# Fitting a minibinder to the arginine repressor

The binder in this post covers a mostly helical surface of the arginine repressor from Bacillales. One stretch near the target's N-terminus mixes exposed hydrophobic side chains with lysines and acids, and a second stretch further along the chain adds polar residues and leucines. Every structure and binding effect described here is computed, not measured.

Target sequence: MVNMKGEEKNAVESKIDKMKRHEAILDIVQTVDIKSHQAIVDELNERGFTTVQGTVSRDLSELKITKANDGFYRITSETLQEMHLNELLTLMKQQSPIYYDNVAYHYLKIGKGNASLYAFHLQTAFPSIILEVTIREDGLLMLVNMDHEEVQTFLDFLKHP

Starting binder, 88 residues: MSKKKKLTKEEKRRRRERRNVRVGWLLSFLFNDDDDDDDDDDKAVLAEVIIESFEEELEEAIDDDDKKDLRGAIRLFKRLLKEIRARQ

The predicted pose of the binder on its target:
Amino acid sequence: MVNMKGEEKNAVESKIDKMKRHEAILDIVQTVDIKSHQAIVDELNERGFTTVQGTVSRDLSELKITKANDGFYRITSETLQEMHLNELLTLMKQQSPIYYDNVAYHYLKIGKGNASLYAFHLQTAFPSIILEVTIREDGLLMLVNMDHEEVQTFLDFLKHP
Amino acid sequence: MSKKKKLTKEEKRRRRERRNVRVGWLLSFLFNDDDDDDDDDDKAVLAEVIIESFEEELEEAIDDDDKKDLRGAIRLFKRLLKEIRARQ
């Protein structure tokens, strides 16, 4: 599609322009109190975009930005949730976190002042069985991987030293 | 010497939240399956523009937490760009 002066803009440049305009609209509605499409057009023009209300109206529809009950344009909570989920899913694919299906808390009562010494030795000796430790004044609360091959041997050790 | 004021904890939190929303939107825009455009060459160009934008912001950033968040966003999109190029 050519512009009003017969110049042609390629498809990638149009996508880049749209992406930058949408980024700006998202920033505007989060940082400025907006009550009309024209107010968004004015803010965009101040930021160096050349745009009109018809384009902005379509942009708001695509962004799912609507006028809230108080009269201000807002990103809906559903849209915010979707955006957070998109980032989380991307991070999970890139980092491949480990999920543990079967964990349990076990408590070891220890004389006062000794819990941190026990915690250090236990975590060093059993790093793949003990996932996390909470140190208490008189004991340890341990989060244990109950699917570990050696977990029953570990628990038997604690029960019958 | 910079004339910019120190950011309050609340101002830092709001900036981080807006950046997270921006990143989530850019991911949605980059991989929108309802778009008629499936060209991985176009997606690579878009990802490059996104990375360049964040790199420019990083150059101007003063706050250490902002810099950390910007570096995280850059790493995320650089890894995506690598994946897109592997499919080309």

The binder's first helix touches both stretches, while its second and third helices each cover one. All changes are to the binder, and each new design is compared with the working design, the best so far.

## What does R18K+L26F+L76I+E83Q do?

Predicted affinity falls, so the starting binder remains the working design. Binder K18 gains a salt bridge to target D27 and a hydrogen bond to target T31, and F26 keeps the leucine's contacts. However, binder positions 76 and 80 both lose touch with target T90. That lost packing may outweigh the new polar bonds, though no single change can be blamed.

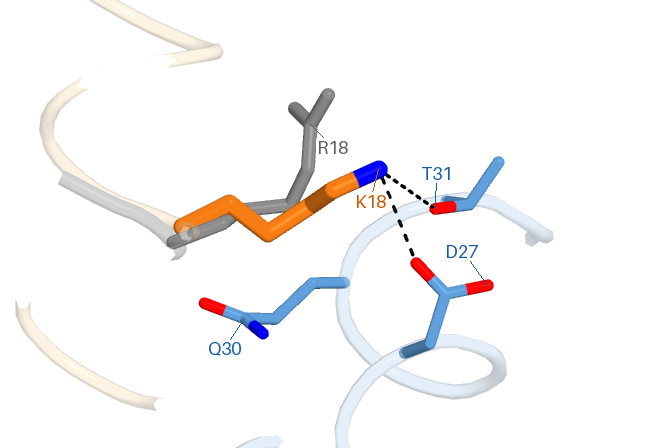
R18K beside target D27, Q30 and T31, with the old side chain in gray, the new one in orange and target residues in blue. Throughout, dashed lines are the polar contacts of just the one model drawn; the text follows the consensus of the predictions, so the two can differ.

## How does W25Y+R79N fare?

The modelled interaction gets stronger, and this becomes the working design. The binder's tryptophan lay against target H22, L26, L63 and M83. Tyrosine trades M83 for target E23 and adds a hydrogen bond to H22, so a ring with a hydroxyl plausibly suits this partly polar site. Binder N79 touches target Q94 as arginine did, while binder E17 and N20 newly reach target H84. The two changes share the credit.

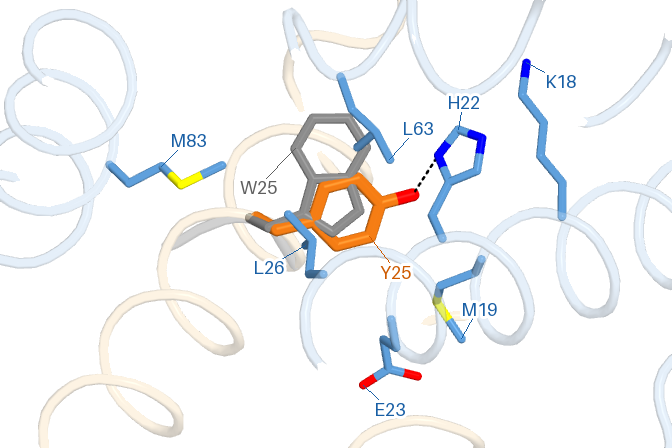
W25Y among target M19, H22, E23, L26, L63 and M83.

## Does L26Y+F29W make a difference?

Computed binding holds level, and neither change is kept. Binder Y26 covers target M19 and E23 as leucine did, and W29 rests on target K15, K18 and M19 as phenylalanine did. The larger side chains fit but find no new partners.

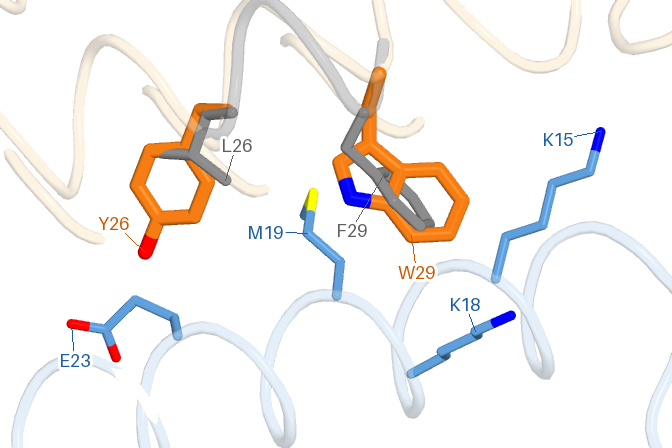
L26Y and F29W with target K15, K18, M19 and E23.

## What comes of V23A+S28G+D34P+F54Y?

The modelled interface is about as good as before, so the working design stays. Binder A23 still reaches target E87, and position 28 only grazes target N86 with either residue. Binder positions 34 and 54 have no lasting hold on the target. A new hydrogen bond from the backbone of binder G24 to target N86 brings no clear benefit.

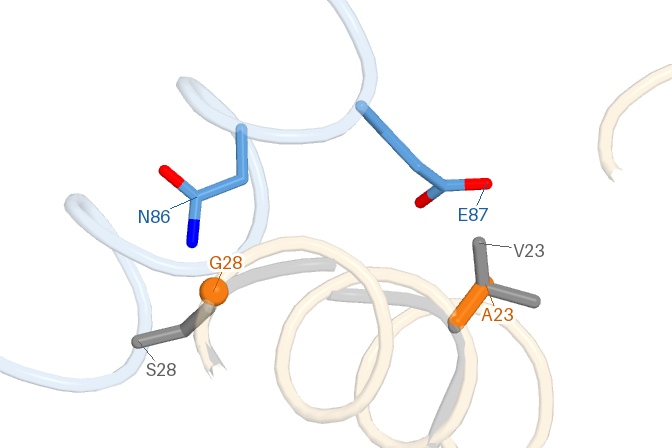
V23A and S28G near target N86 and E87.

## Where does E17Q+L27N lead?

Predicted affinity is essentially unchanged, and the pair is set aside. Binder L27 leaned on target E87 and T90, whereas asparagine hydrogen-bonds to T90 and the backbone of target N86. Meanwhile, binder Q17 gives up the glutamate's hydrogen bond to target H84. The gains and losses may cancel.

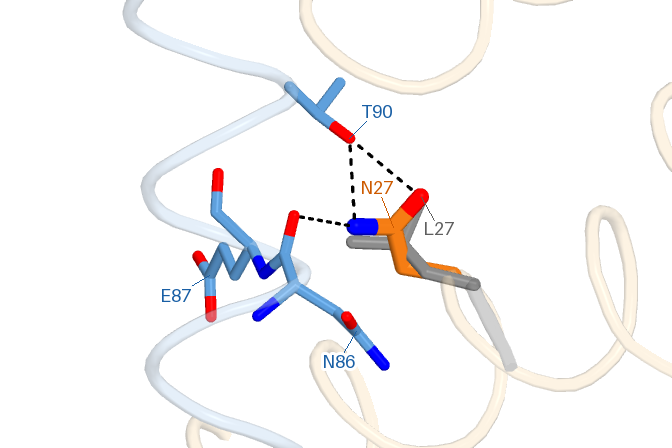
L27N facing target N86, E87 and T90.

## What happens with L26F+D38S?

The working design stands, with no real shift in computed binding. Binder F26 meets the same target M19 and E23 as leucine. In the binder's loop, S38 replaces a salt bridge to target K15 with a hydrogen bond, suggesting that this charge pair is dispensable.

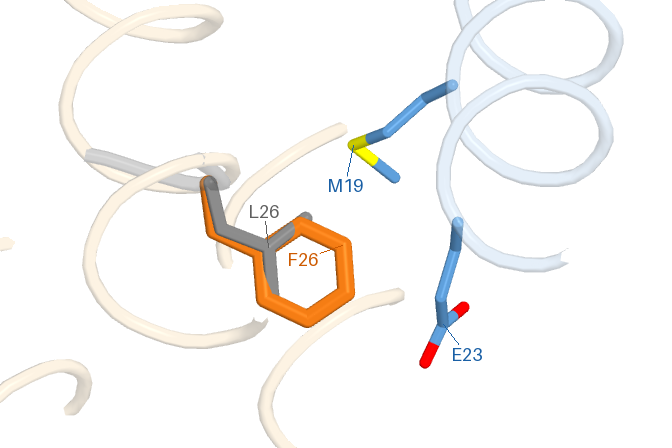
L26F against target M19 and E23.

## What is the effect of N20H+L26Q+S28G+S53D?

Predicted affinity rises, and all four changes enter the working design. Binder H20 hydrogen-bonds to target E87, where asparagine had touched target H84. Binder Q26 lets go of target M19 but hydrogen-bonds to target E23. Binder D53 forms a salt bridge with target K20 that serine lacked, despite lying near the like-charged E23.

With G28 present, the backbone of binder G24 again bonds to target N86, and binder Y25 regains target M83. Better pairing with the target's charged residues is a reasonable explanation, but no change is isolated.

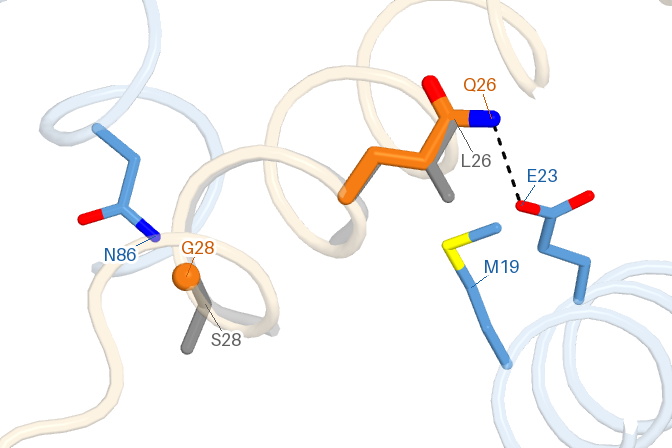
L26Q and S28G with target M19, E23 and N86.

## How does R22K+L46E+V49E+L76F turn out?

The modelled interface deteriorates, and these changes are dropped. Binder K22 loses arginine's salt bridge to target E23. Binder E46 pairs with target K15 but abandons target I16 and M19, and binder D42 loses its own bridge to K15. Binder E49 gains a bridge to target K20, and F76 keeps the leucine's contacts. Trading hydrophobic cover for charge is one likely cost.

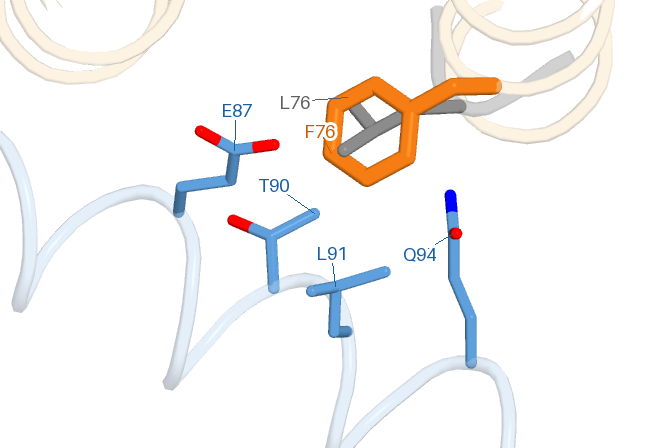
L76F beside target E87, T90, L91 and Q94.

## What does E17R+V45P+D53L+L76K bring?

Computed binding goes down, leaving the working design in place. Binder R17 loses the hydrogen bond to target H84, P45 nearly leaves target V12, and L53 touches target K20 without the salt bridge. Binder K76 pairs with target E87 but no longer covers target L91. The new charge pair apparently cannot offset these scattered losses.

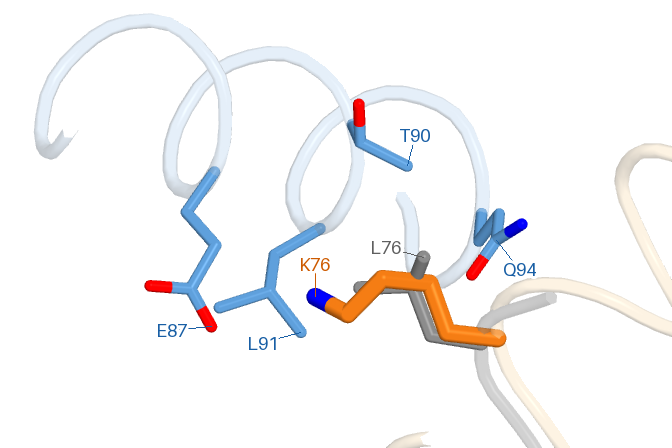
L76K with target E87, T90, L91 and Q94.

## Does V23I+L27V+F29G+N79E shift anything?

The modelled interaction is about as strong as before, and nothing is carried forward. Binder I23 and E79 keep their predecessors' partners, but V27 retreats from target E87 and T90, and G29 gives up target K15, K18 and M19 entirely. The contacts do not explain why losing a whole ring costs so little.

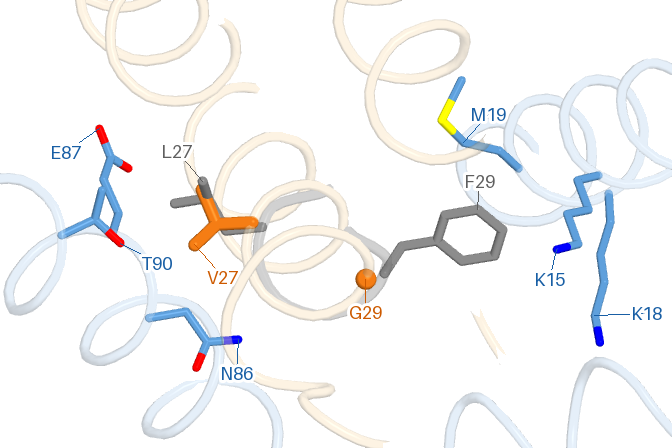
L27V and F29G with target K15, K18, M19, N86, E87 and T90.

## What follows from Y25E+L27Q+F29I+E83A?

Predicted affinity falls sharply, and the design is discarded. The binder has no reliable modelled position on the target, so its new contacts cannot be read. Binder Y25 had spanned target M19, H22, E23, L26, L63 and M83. Glutamate would put a negative charge among hydrophobic residues and next to an acid. That makes Y25E the main suspect, especially as positions 27 and 29 have tolerated other changes.

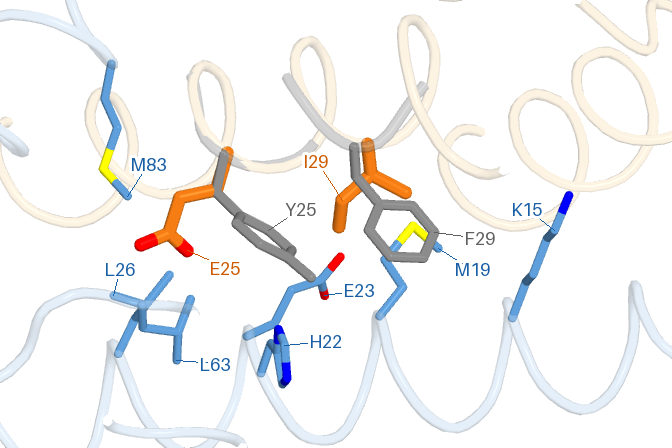
Y25E and F29I, laid onto the earlier design's pose, near target K15, M19, H22, E23, L26, L63 and M83.

## How does R18T+Y25H+L27F+L76I compare?

The modelled interaction gets much weaker, so the working design is retained. Binder H25 still touches target H22, L26 and L63, but loses M19, E23, M83 and the hydrogen bond to H22. Binder T18 forfeits a salt bridge to target D27, F27 leaves target N86, and I76 leaves target T90. Histidine may be too small for its site, although the other losses could also contribute.

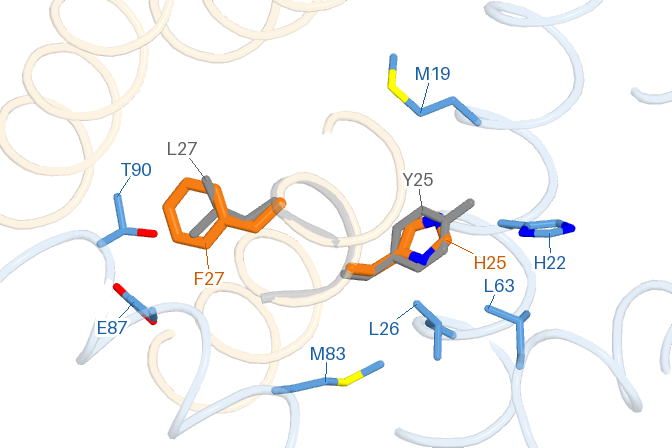
Y25H and L27F among target M19, H22, L26, L63, M83, E87 and T90.

## What about D38N+V49P+L80F+E83D?

Computed binding stays roughly where it was, and the changes are not adopted. Binder P49 touches target I16 as valine did, N38 adds a hydrogen bond to target K15, and F80 remains at the fringe. The shorter binder D83 loses glutamate's salt bridge to target K93 without an evident penalty.

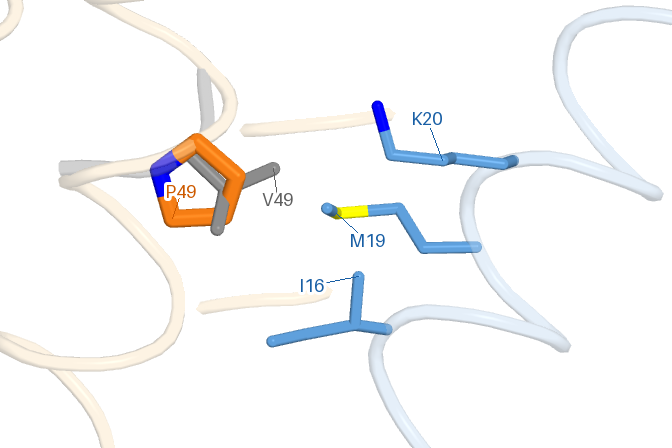
V49P near target I16, M19 and K20.

## Does F29W+E83K alter the picture?

Predicted affinity holds steady, as does the working design. Tryptophan at binder position 29 again matches phenylalanine's contacts. Reversing the charge at binder position 83 breaks the bridge to target K93, further evidence that this pair contributes little.

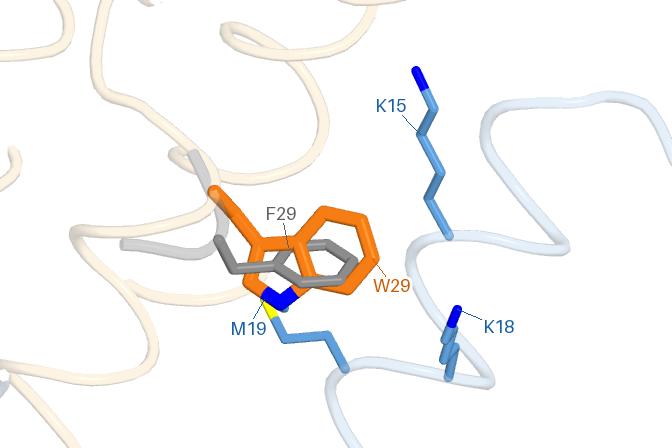
F29W over target K15, K18 and M19.

## What results from K4G+L46I+E59A+G72R?

The modelled interface is neither better nor worse, and the set is left behind. Binder I46 preserves the leucine's cover of target K15, I16 and M19 and also reaches target V12, as suits a similar hydrophobic side chain. The other three positions make no consistent contact before or after.

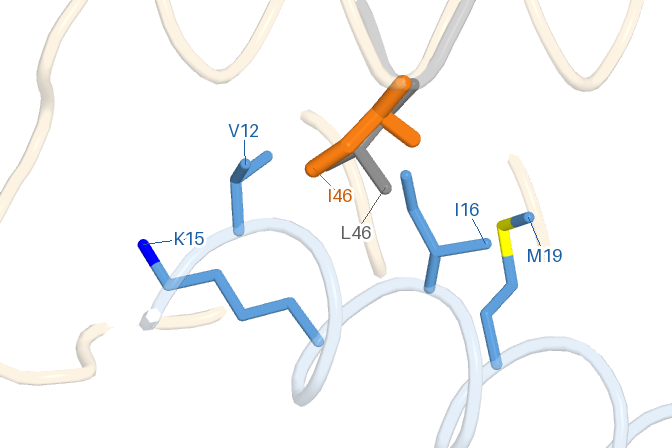
L46I against target V12, K15, I16 and M19.

## How does Q26L+D42E play out?

There is little difference in the modelled interaction, so the working design keeps Q26 and D42. Binder L26 regains target M19 at the expense of the hydrogen bond to target E23, while E42 preserves the salt bridge to target K15. This suggests that glutamine alone was not behind the earlier gain.

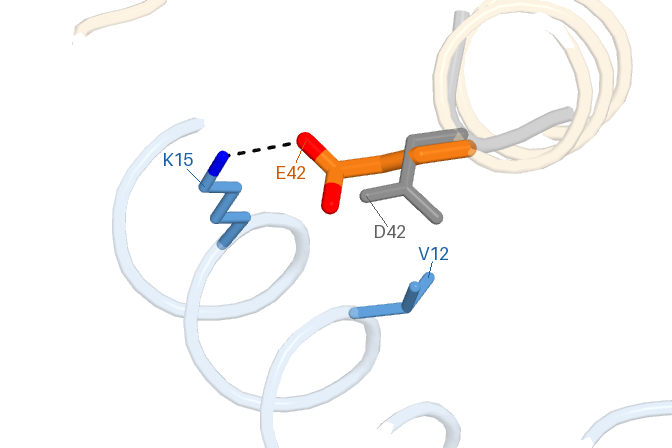
D42E beside target V12 and K15.

## What does D53E+L80M change?

Computed binding is much the same, and neither change is taken up. Binder E53 keeps both the bridge to target K20 and the like-charged neighbour, target E23, so either acid seems to serve. Binder M80 reaches target T90 with no clear payoff.

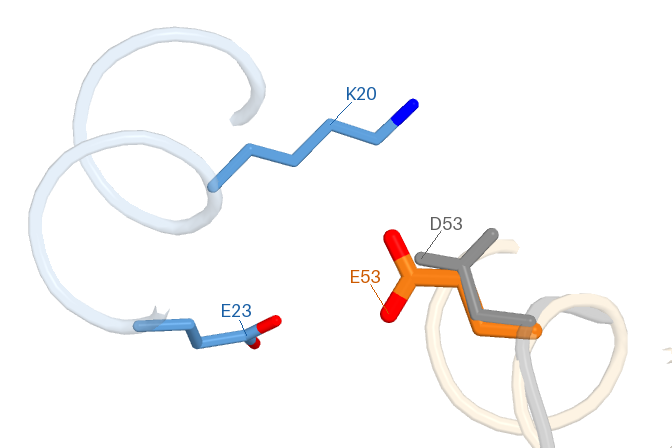
D53E with target K20 and E23.

## The resulting binder

The best design overall combines W25Y+R79N with N20H+L26Q+S28G+S53D. Its predicted affinity is far above that of the starting binder, and its interface is modelled with confidence.

Final sequence: MSKKKKLTKEEKRRRRERRHVRVGYQLGFLFNDDDDDDDDDDKAVLAEVIIEDFEEELEEAIDDDDKKDLRGAIRLFKNLLKEIRARQ

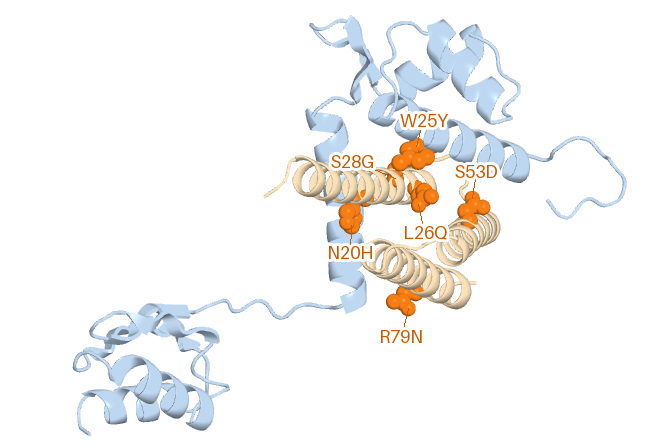
The final complex, with the target in pale blue, the binder in pale orange and side chains that differ from the start as orange spheres.

## What this target wants from a binder

The predictions favor tyrosine at binder position 25, where its ring lies against target M19, L26, L63 and M83 and it hydrogen-bonds to target H22. Both designs with the largest predicted losses put a smaller, more polar residue there, alongside other changes.

They also favor hydrophobic cover of target V12, I16 and M19 by binder positions 45, 46, 49 and 50, and leucine at binder position 76 against target T90 and L91. Every design that replaced this leucine lost predicted affinity, though it never changed alone.

Around these patches, the favored design pairs binder R18 with target D27, R22 with target E23, H20 with target E87, and acids at 42 and 53 with target K15 and K20. Binder positions 23, 26, 27, 29, 38, 80 and 83 are more forgiving, and extra bulk there brings no clear computed gain.

The predictions argue against shrinking or charging the side chain at binder position 25, and against giving up hydrophobic packing to gain a salt bridge.